Biochemist: The target is the citrate lyase acyl carrier protein from Cetobacterium: MEIKVKAVAGTLESSDIYIILEPNTNGIELEMESVVMGQYGEDVKRVILESLEELGVTSAKIFVNDKGAIEPVIKSRIQTVVTRAAQQKFTWK

The starting antibody Fv is: VH: QVQLVQSGAEVKKPGASVKVSCKAFGYNFAEYQIHWVRQAPGQGLEWVGWILGGSGLTNYAQKFQGRVTMTRDTSISTAYMELSRLRSDDTAVYYCAREDNETNSFDIWGQGTMVTVSS VL: DIQMTQSPSSVSASVGDRVTIACRASESIRTSLNWYQQRPGKAPQLLIYAASNLQSGVPSRFSGSGSGTDFTLTINSLQPEDFATYYCQQNKQFPETFGGGTKLEIK

Computed backbone of the complex, before any changes:
Amino acid sequence: MEIKVKAVAGTLESSDIYIILEPNTNGIELEMESVVMGQYGEDVKRVILESLEELGVTSAKIFVNDKGAIEPVIKSRIQTVVTRAAQQKFTWK
Amino acid sequence: QVQLVQSGAEVKKPGASVKVSCKAFGYNFAEYQIHWVRQAPGQGLEWVGWILGGSGLTNYAQKFQGRVTMTRDTSISTAYMELSRLRSDDTAVYYCAREDNETNSFDIWGQGTMVTVSS
Amino acid sequence: DIQMTQSPSSVSASVGDRVTIACRASESIRTSLNWYQQRPGKAPQLLIYAASNLQSGVPSRFSGSGSGTDFTLTINSLQPEDFATYYCQQNKQFPETFGGGTKLEIK
Repeated sequence: MEIKVKAVAGTLESSDIYIILEPNTNGIELEMESVVMGQYGEDVKRVILESLEELGVTSAKIFVNDKGAIEPVIKSRIQTVVTRAAQQKFTWK
Repeated sequence: QVQLVQSGAEVKKPGASVKVSCKAFGYNFAEYQIHWVRQAPGQGLEWVGWILGGSGLTNYAQKFQGRVTMTRDTSISTAYMELSRLRSDDTAVYYCAREDNETNSFDIWGQGTMVTVSS
Repeated sequence: DIQMTQSPSSVSASVGDRVTIACRASESIRTSLNWYQQRPGKAPQLLIYAASNLQSGVPSRFSGSGSGTDFTLTINSLQPEDFATYYCQQNKQFPETFGGGTKLEIK
């Protein structure tokens, strides 16, 4: 799935994750902050990268601020931001 | 009322640094990017970079990498831009602006801060 | 980086005229294009976002059109308060870049 434009999803509220996604030509670039970086940072990163792979995103630049989101919330916010940035309706795939 | 209020005009010598402040009112500062845009006298608008209010994540235009530092103090809803090793072509009005998350547009602008760099 | 080119650099027109200002992107930005008005000595103000959507409080004589690389701002029935410089801006990706501006002089 091609990332065509910058998009934003999520919030900076407790237990949410804020994501800015934009086009990139050189694979996946991730910049991340997390309130649980030391304890769960690798898990949060893994869920983000796995979610992008499942959606077929091979090139994007991603800025993430995680406020303790659980895996279903992370997946939901990634799906939302990818749908917005690819400018296509993500359903029934 | 949603607004951005910037610090006052600055006069600096070449080689110095300047730090401009931008205080937000009437919205949740932490939820939005603050962008910095400058305008040299008689010239167009030039994007400098952004900072995310809640996290302090930044993104700088390549032209300013290594000379610009953007910070914030969330407790007083204030963003800062510091530009170092000033030269005469840094003379400009420096604006802060909020980017709206739905429209990706600069819907609220500060009044601007004139920075003059002269020997 | 995506370069934005505006034309003309300036235009003179009379009250009541229809004025069209062009903006061209160096690559497709789809509809990720904003228009700003800057009156002398003032900060820019948002007029149009996403190529064609009028910002709240902006007079209906302003309109935007285009997609891809070619965009226009149109002012129908020019008013004295429209004396300003107009900038387009792409927001497809960072760095977000502006056109060089079009100065509108009313005569």

Where do they meet?

Structural biologist: The structures and the effect of every swap are computed rather than measured. Numbering runs sequentially along each chain. The Fv covers target strands bearing Y18, I20 and F63, plus neighboring loops. Target K6 forms salt bridges with VH E99 and VL E96.

Biochemist: With that design as the reference, what does VH S55A + L57W do?

Structural biologist: Computed binding goes down. In CDR-H2, S55 hydrogen-bonds to target N65, and L57 rests against target E33. Alanine lacks the hydroxyl and tryptophan adds bulk, but this candidate cannot be placed reliably, so neither explanation is certain.

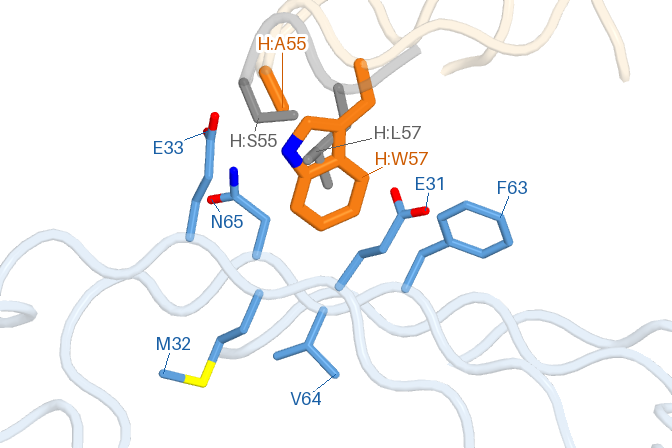
VH S55A + L57W near target E33, F63 and N65, with old side chains gray, new ones orange and target residues blue. The close-ups each come from a single predicted structure, whose polar contacts are dashed; the text counts only contacts that most of the models share.

Biochemist: What about VL R30G + Q93F?

Structural biologist: Predicted affinity falls sharply. R30 in CDR-L1 touches target K4 and hydrogen-bonds to target Q87, while Q93 in CDR-L3 only grazes the target. Glycine gives up that side chain and phenylalanine may crowd the edge, though the new contacts are uncertain.

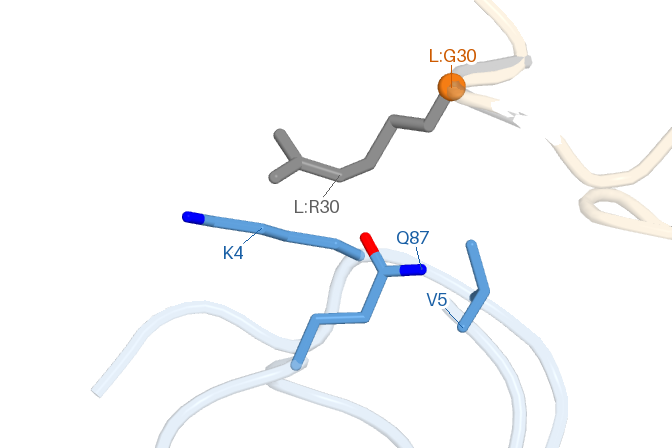
VL R30G, overlaid on the reference pose, near target K4, V5 and Q87.

Biochemist: And VH W50I + VL K92M?

Structural biologist: The modelled interface deteriorates badly, leaving no dependable pose. VH W50 covers target I20 and F63, a hydrophobic patch that isoleucine may be too small to span. VL K92, in CDR-L3, lies against target V5 and P23, so its replacement could also contribute.

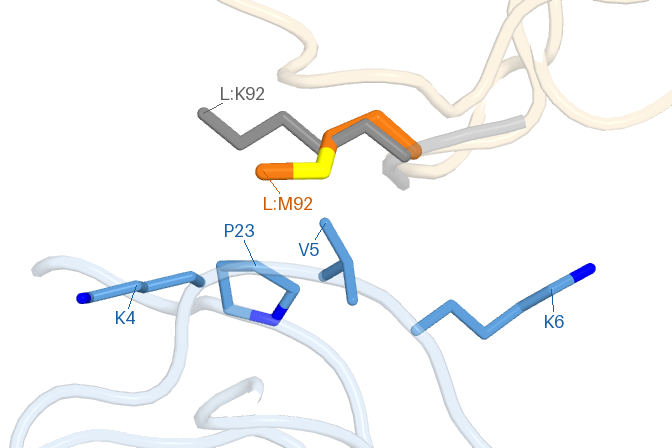
VL K92M, overlaid on the reference pose, near target V5, K6 and P23.

Biochemist: How does VH W50Y + L52N fare?

Structural biologist: Predicted binding is much weaker. L52 in CDR-H2 sits against target L12 and Y18. A smaller ring and a polar amide plausibly thin the hydrophobic cover, but the resulting geometry is unresolved.

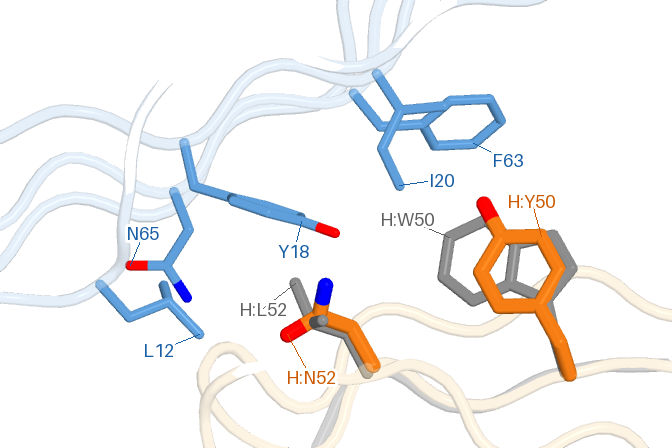
VH W50Y + L52N, overlaid on the reference pose, near target L12, Y18, I20 and F63.

Biochemist: What happens with VH L52T + VL K92R?

Structural biologist: The pair is computed to be unfavorable. Threonine offers less nonpolar surface to target L12 and Y18. Arginine keeps the charge of VL K92 but might disturb its backbone hydrogen bond with target K6. Without a trustworthy pose, both are conjecture.

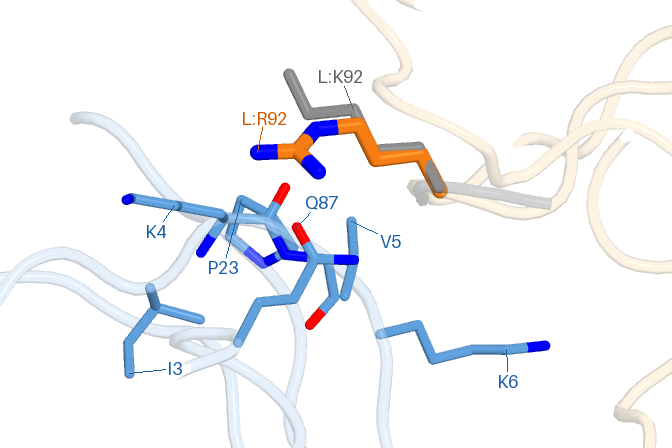
VL K92R, overlaid on the reference pose, near target V5, K6 and P23.

Biochemist: And VH N104Y alone?

Structural biologist: Computed binding goes down steeply. N104 in CDR-H3 touches target K6 and hydrogen-bonds to its backbone. Tyrosine's placement is unclear, but its rigid ring may be too large here.

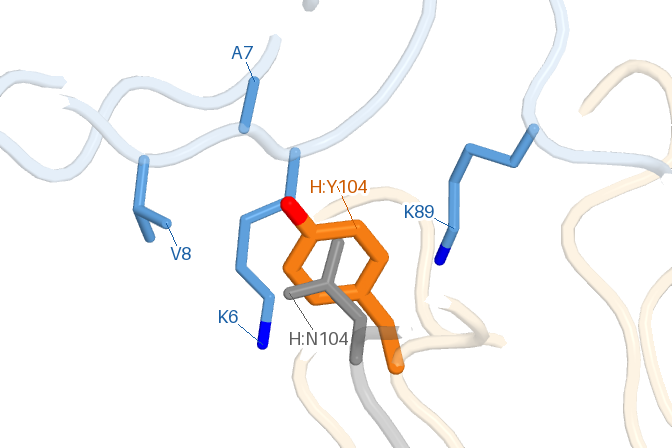
VH N104Y near target K6, A7 and V8.

Biochemist: What does VH S55V + VL E96P give?

Structural biologist: Much weaker predicted binding, with no settled arrangement. Valine lacks the hydroxyl that meets target N65. Proline removes a salt bridge to target K6 and could distort CDR-L3. Their effects cannot be separated.

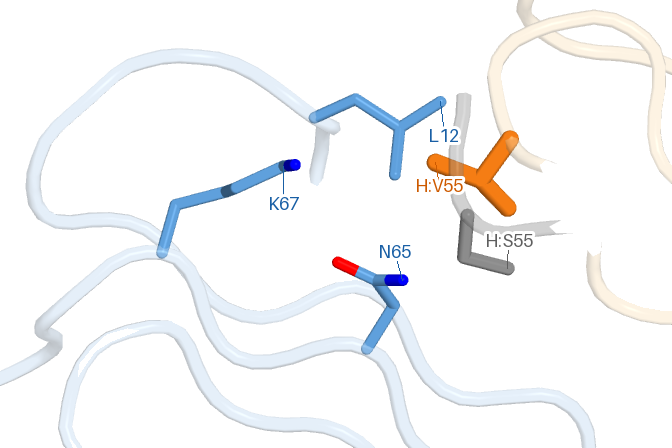
VH S55V near target L12, N65 and K67.

Biochemist: How about VL R30Y?

Structural biologist: Predicted affinity rises greatly, and this candidate becomes the reference. Arginine puts a positive charge beside target K4. Tyrosine gives up the hydrogen bond to target Q87 but lies against target K4, V5 and Q87, probably relieving repulsion while adding packing. Elsewhere, VH E31 gains a hydrogen bond to the target L12 backbone, and VH Q33 gains one to target Y18.

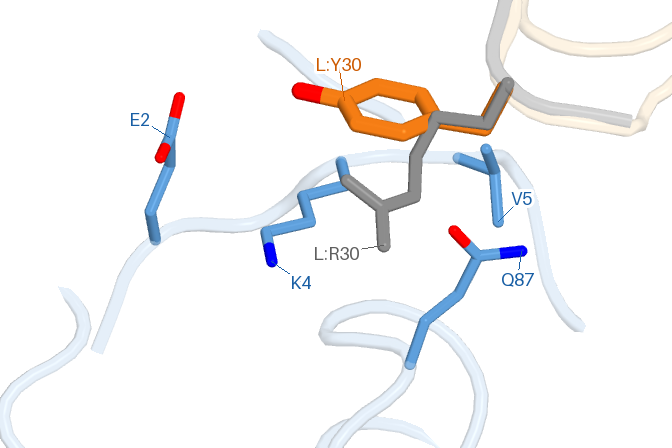
VL R30Y near target K4, V5 and Q87.

Biochemist: What does VH E31N + G56R do on that background?

Structural biologist: The modelled interface improves, so both swaps join the reference. In CDR-H1, E31 sits near the like-charged target E13. Asparagine hydrogen-bonds to that glutamate and keeps the bond to target L12, which suggests a neutral donor suits this spot. VH position 56 retains its backbone bond to target E33. New hydrogen bonds also link VH N28 to target E13 and VH S55 to target E33. Either swap could contribute.

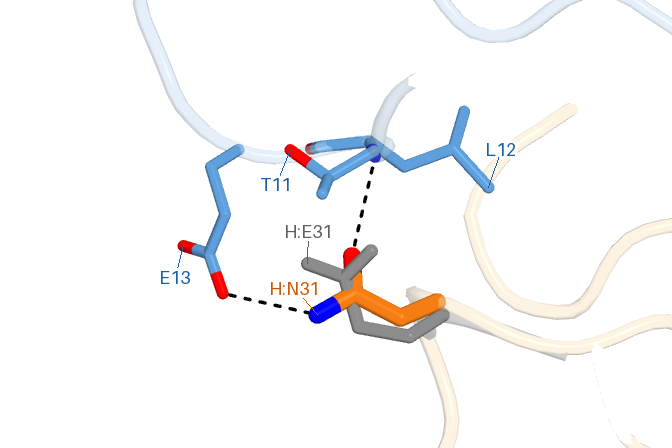
VH E31N near target T11, L12 and E13.

Biochemist: And VH L52F + VL T31Q?

Structural biologist: That is computed to be strongly unfavorable. Phenylalanine touches target L12 and Y18, where the reference leucine meets only Y18, and the glutamine in CDR-L1 merely brushes target Q88. However, VH N28 and N31 lose their hydrogen bonds to target E13, perhaps because the ring shifts the neighboring loop.

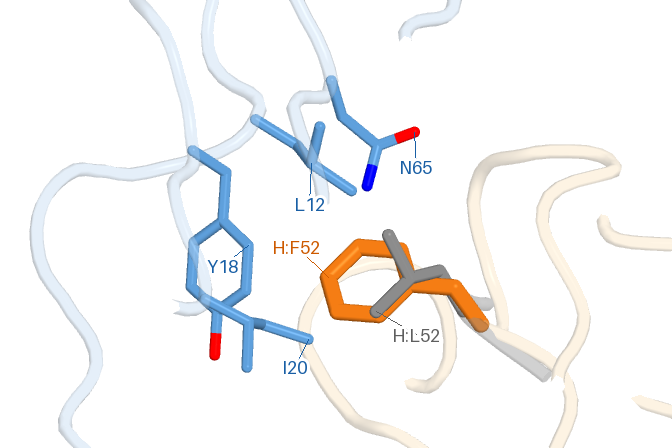
VH L52F near target L12, Y18 and I20.

Biochemist: What about VH L52S + G54A?

Structural biologist: Predicted affinity falls a long way. Serine probably cannot replace leucine against target Y18. VH G54 bonds through its backbone to target K67, and alanine might restrict that turn. The pose is too uncertain to tell.

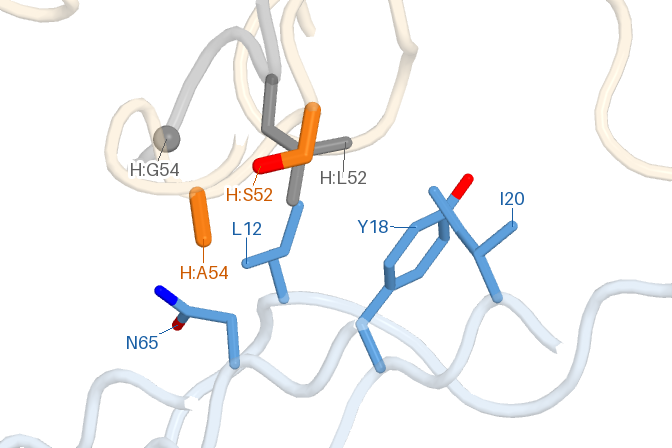
VH L52S + G54A, overlaid on the reference pose, near target L12, Y18 and N65.

Biochemist: How does VH S55Y compare?

Structural biologist: Predicted binding is weaker. Serine hydrogen-bonds to target E33 and N65. Tyrosine keeps the first bond and reaches target F63, but loses the second. VH Q33 also lets go of target Y18 and I20, suggesting that the bulk unsettles nearby contacts.

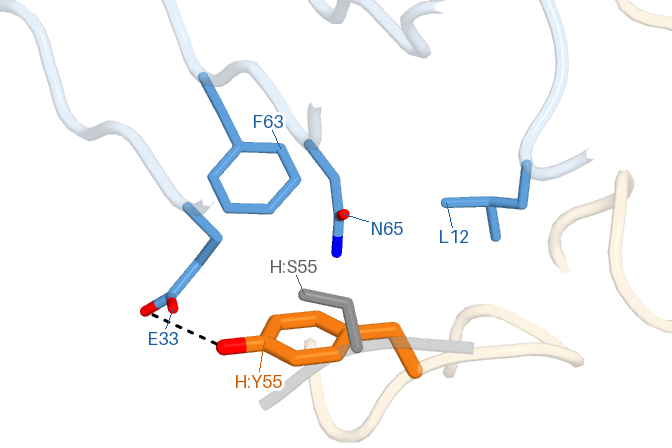
VH S55Y near target E33, F63 and N65.

Biochemist: And VH R56G + VL T31S?

Structural biologist: The modelled interface deteriorates. With glycine restored, VH positions 55 and 56 both lose their hydrogen bonds to target E33. VL position 31 has no stable contact either way, which points toward VH R56 mattering without isolating it.

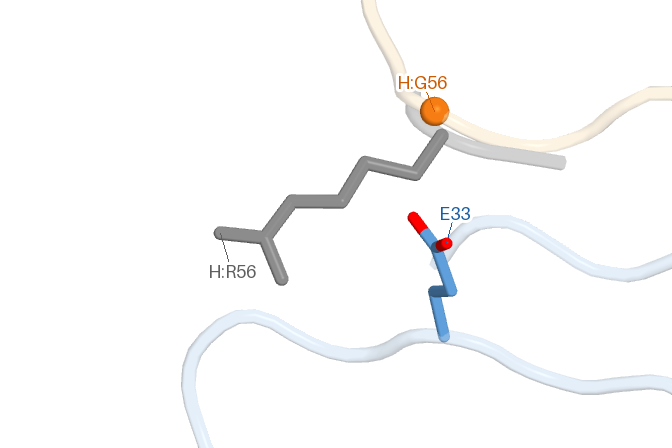
VH R56G near target E33.

Biochemist: How does VH L52Y + E99D fare?

Structural biologist: Predicted affinity falls sharply. Tyrosine adds target I20 to leucine's contact with target Y18, and aspartate in CDR-H3 keeps the salt bridge to target K6. Yet VH N28 loses its bond to target E13, and VH N31 its bond to target L12. The larger ring or the shorter acid may pull the interface out of register.

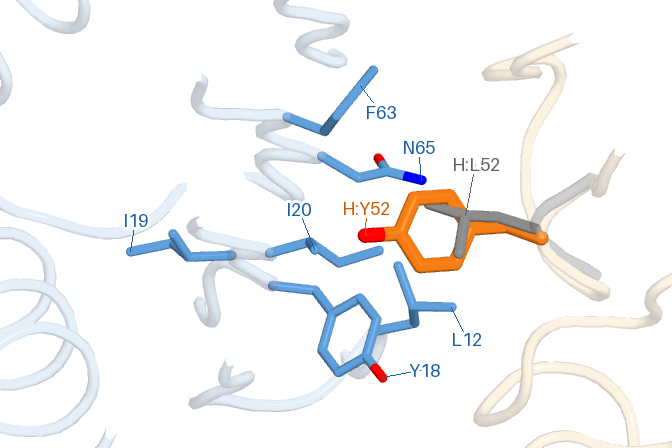
VH L52Y near target L12, Y18 and I20.

Biochemist: What does VH N101T do?

Structural biologist: Computed binding goes down. N101 in CDR-H3 nestles against target V8 and Y18 and hydrogen-bonds to the latter. Threonine scarcely reaches either, apparently being too short, and VH Q33 loses its bond to target Y18 too.

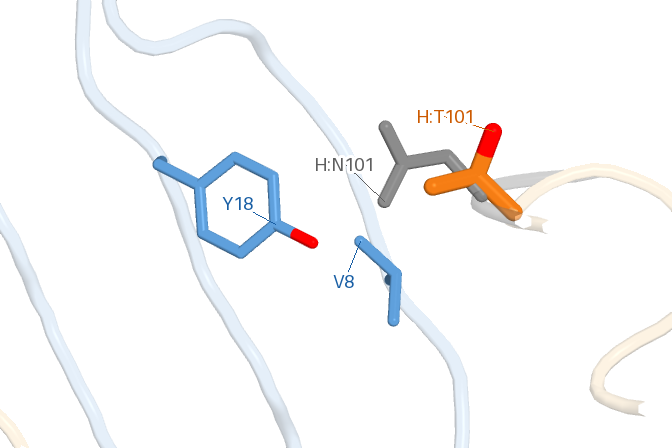
VH N101T near target V8 and Y18.

Biochemist: What about VH E102D + N104L?

Structural biologist: Computed binding goes up, and both swaps are kept. In the reference, VH N104 only skims target K6, A7 and V8, whereas leucine settles onto V8. VH position 102 makes no lasting contact before or after. Hydrophobic packing is the likelier cause, though neither swap is tested alone.

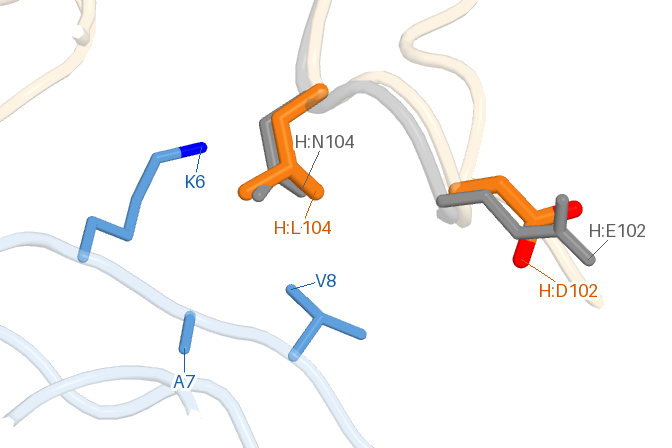
VH E102D + N104L near target K6, A7 and V8.

Biochemist: Which candidate ranks highest overall?

Structural biologist: The one with VL R30Y and VH E31N + G56R + E102D + N104L, whose predicted binding is far stronger than the start's: VH: QVQLVQSGAEVKKPGASVKVSCKAFGYNFANYQIHWVRQAPGQGLEWVGWILGGSRLTNYAQKFQGRVTMTRDTSISTAYMELSRLRSDDTAVYYCAREDNDTLSFDIWGQGTMVTVSS VL: DIQMTQSPSSVSASVGDRVTIACRASESIYTSLNWYQQRPGKAPQLLIYAASNLQSGVPSRFSGSGSGTDFTLTINSLQPEDFATYYCQQNKQFPETFGGGTKLEIK

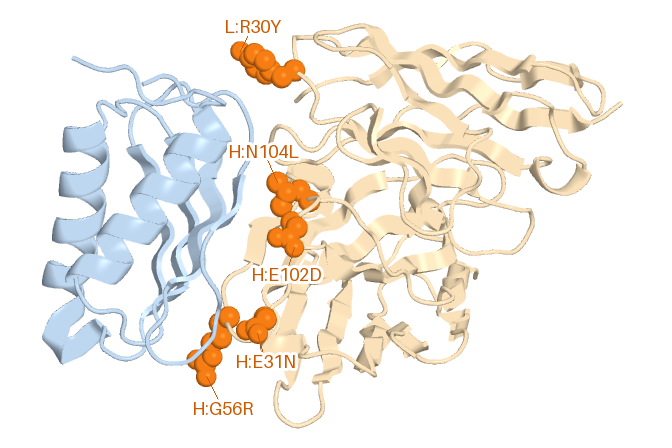
The whole final complex, with the target pale blue, the binder pale orange and side chains that differ from the start as orange spheres.

Biochemist: So what does this target want from a binder?

Structural biologist: The predictions favor aromatic cover of target I20 and F63 by VH W50 and VL F94, with the acids VH E99 and VL E96 around target K6. They prefer tyrosine at VL 30 beside target K4, a small hydroxyl side chain at VH 55 for target E33 and N65, and asparagine at VH 101 for target Y18. Paired swaps also support asparagine at VH 31, arginine at VH 56 and leucine at VH 104. Every candidate replacing VH L52 ranks lower, though each carries a second swap. The predictions argue against like charges beside target K4 or E13, thinner hydrophobic cover of the strands, and tyrosine's bulk at VH 55 or 104.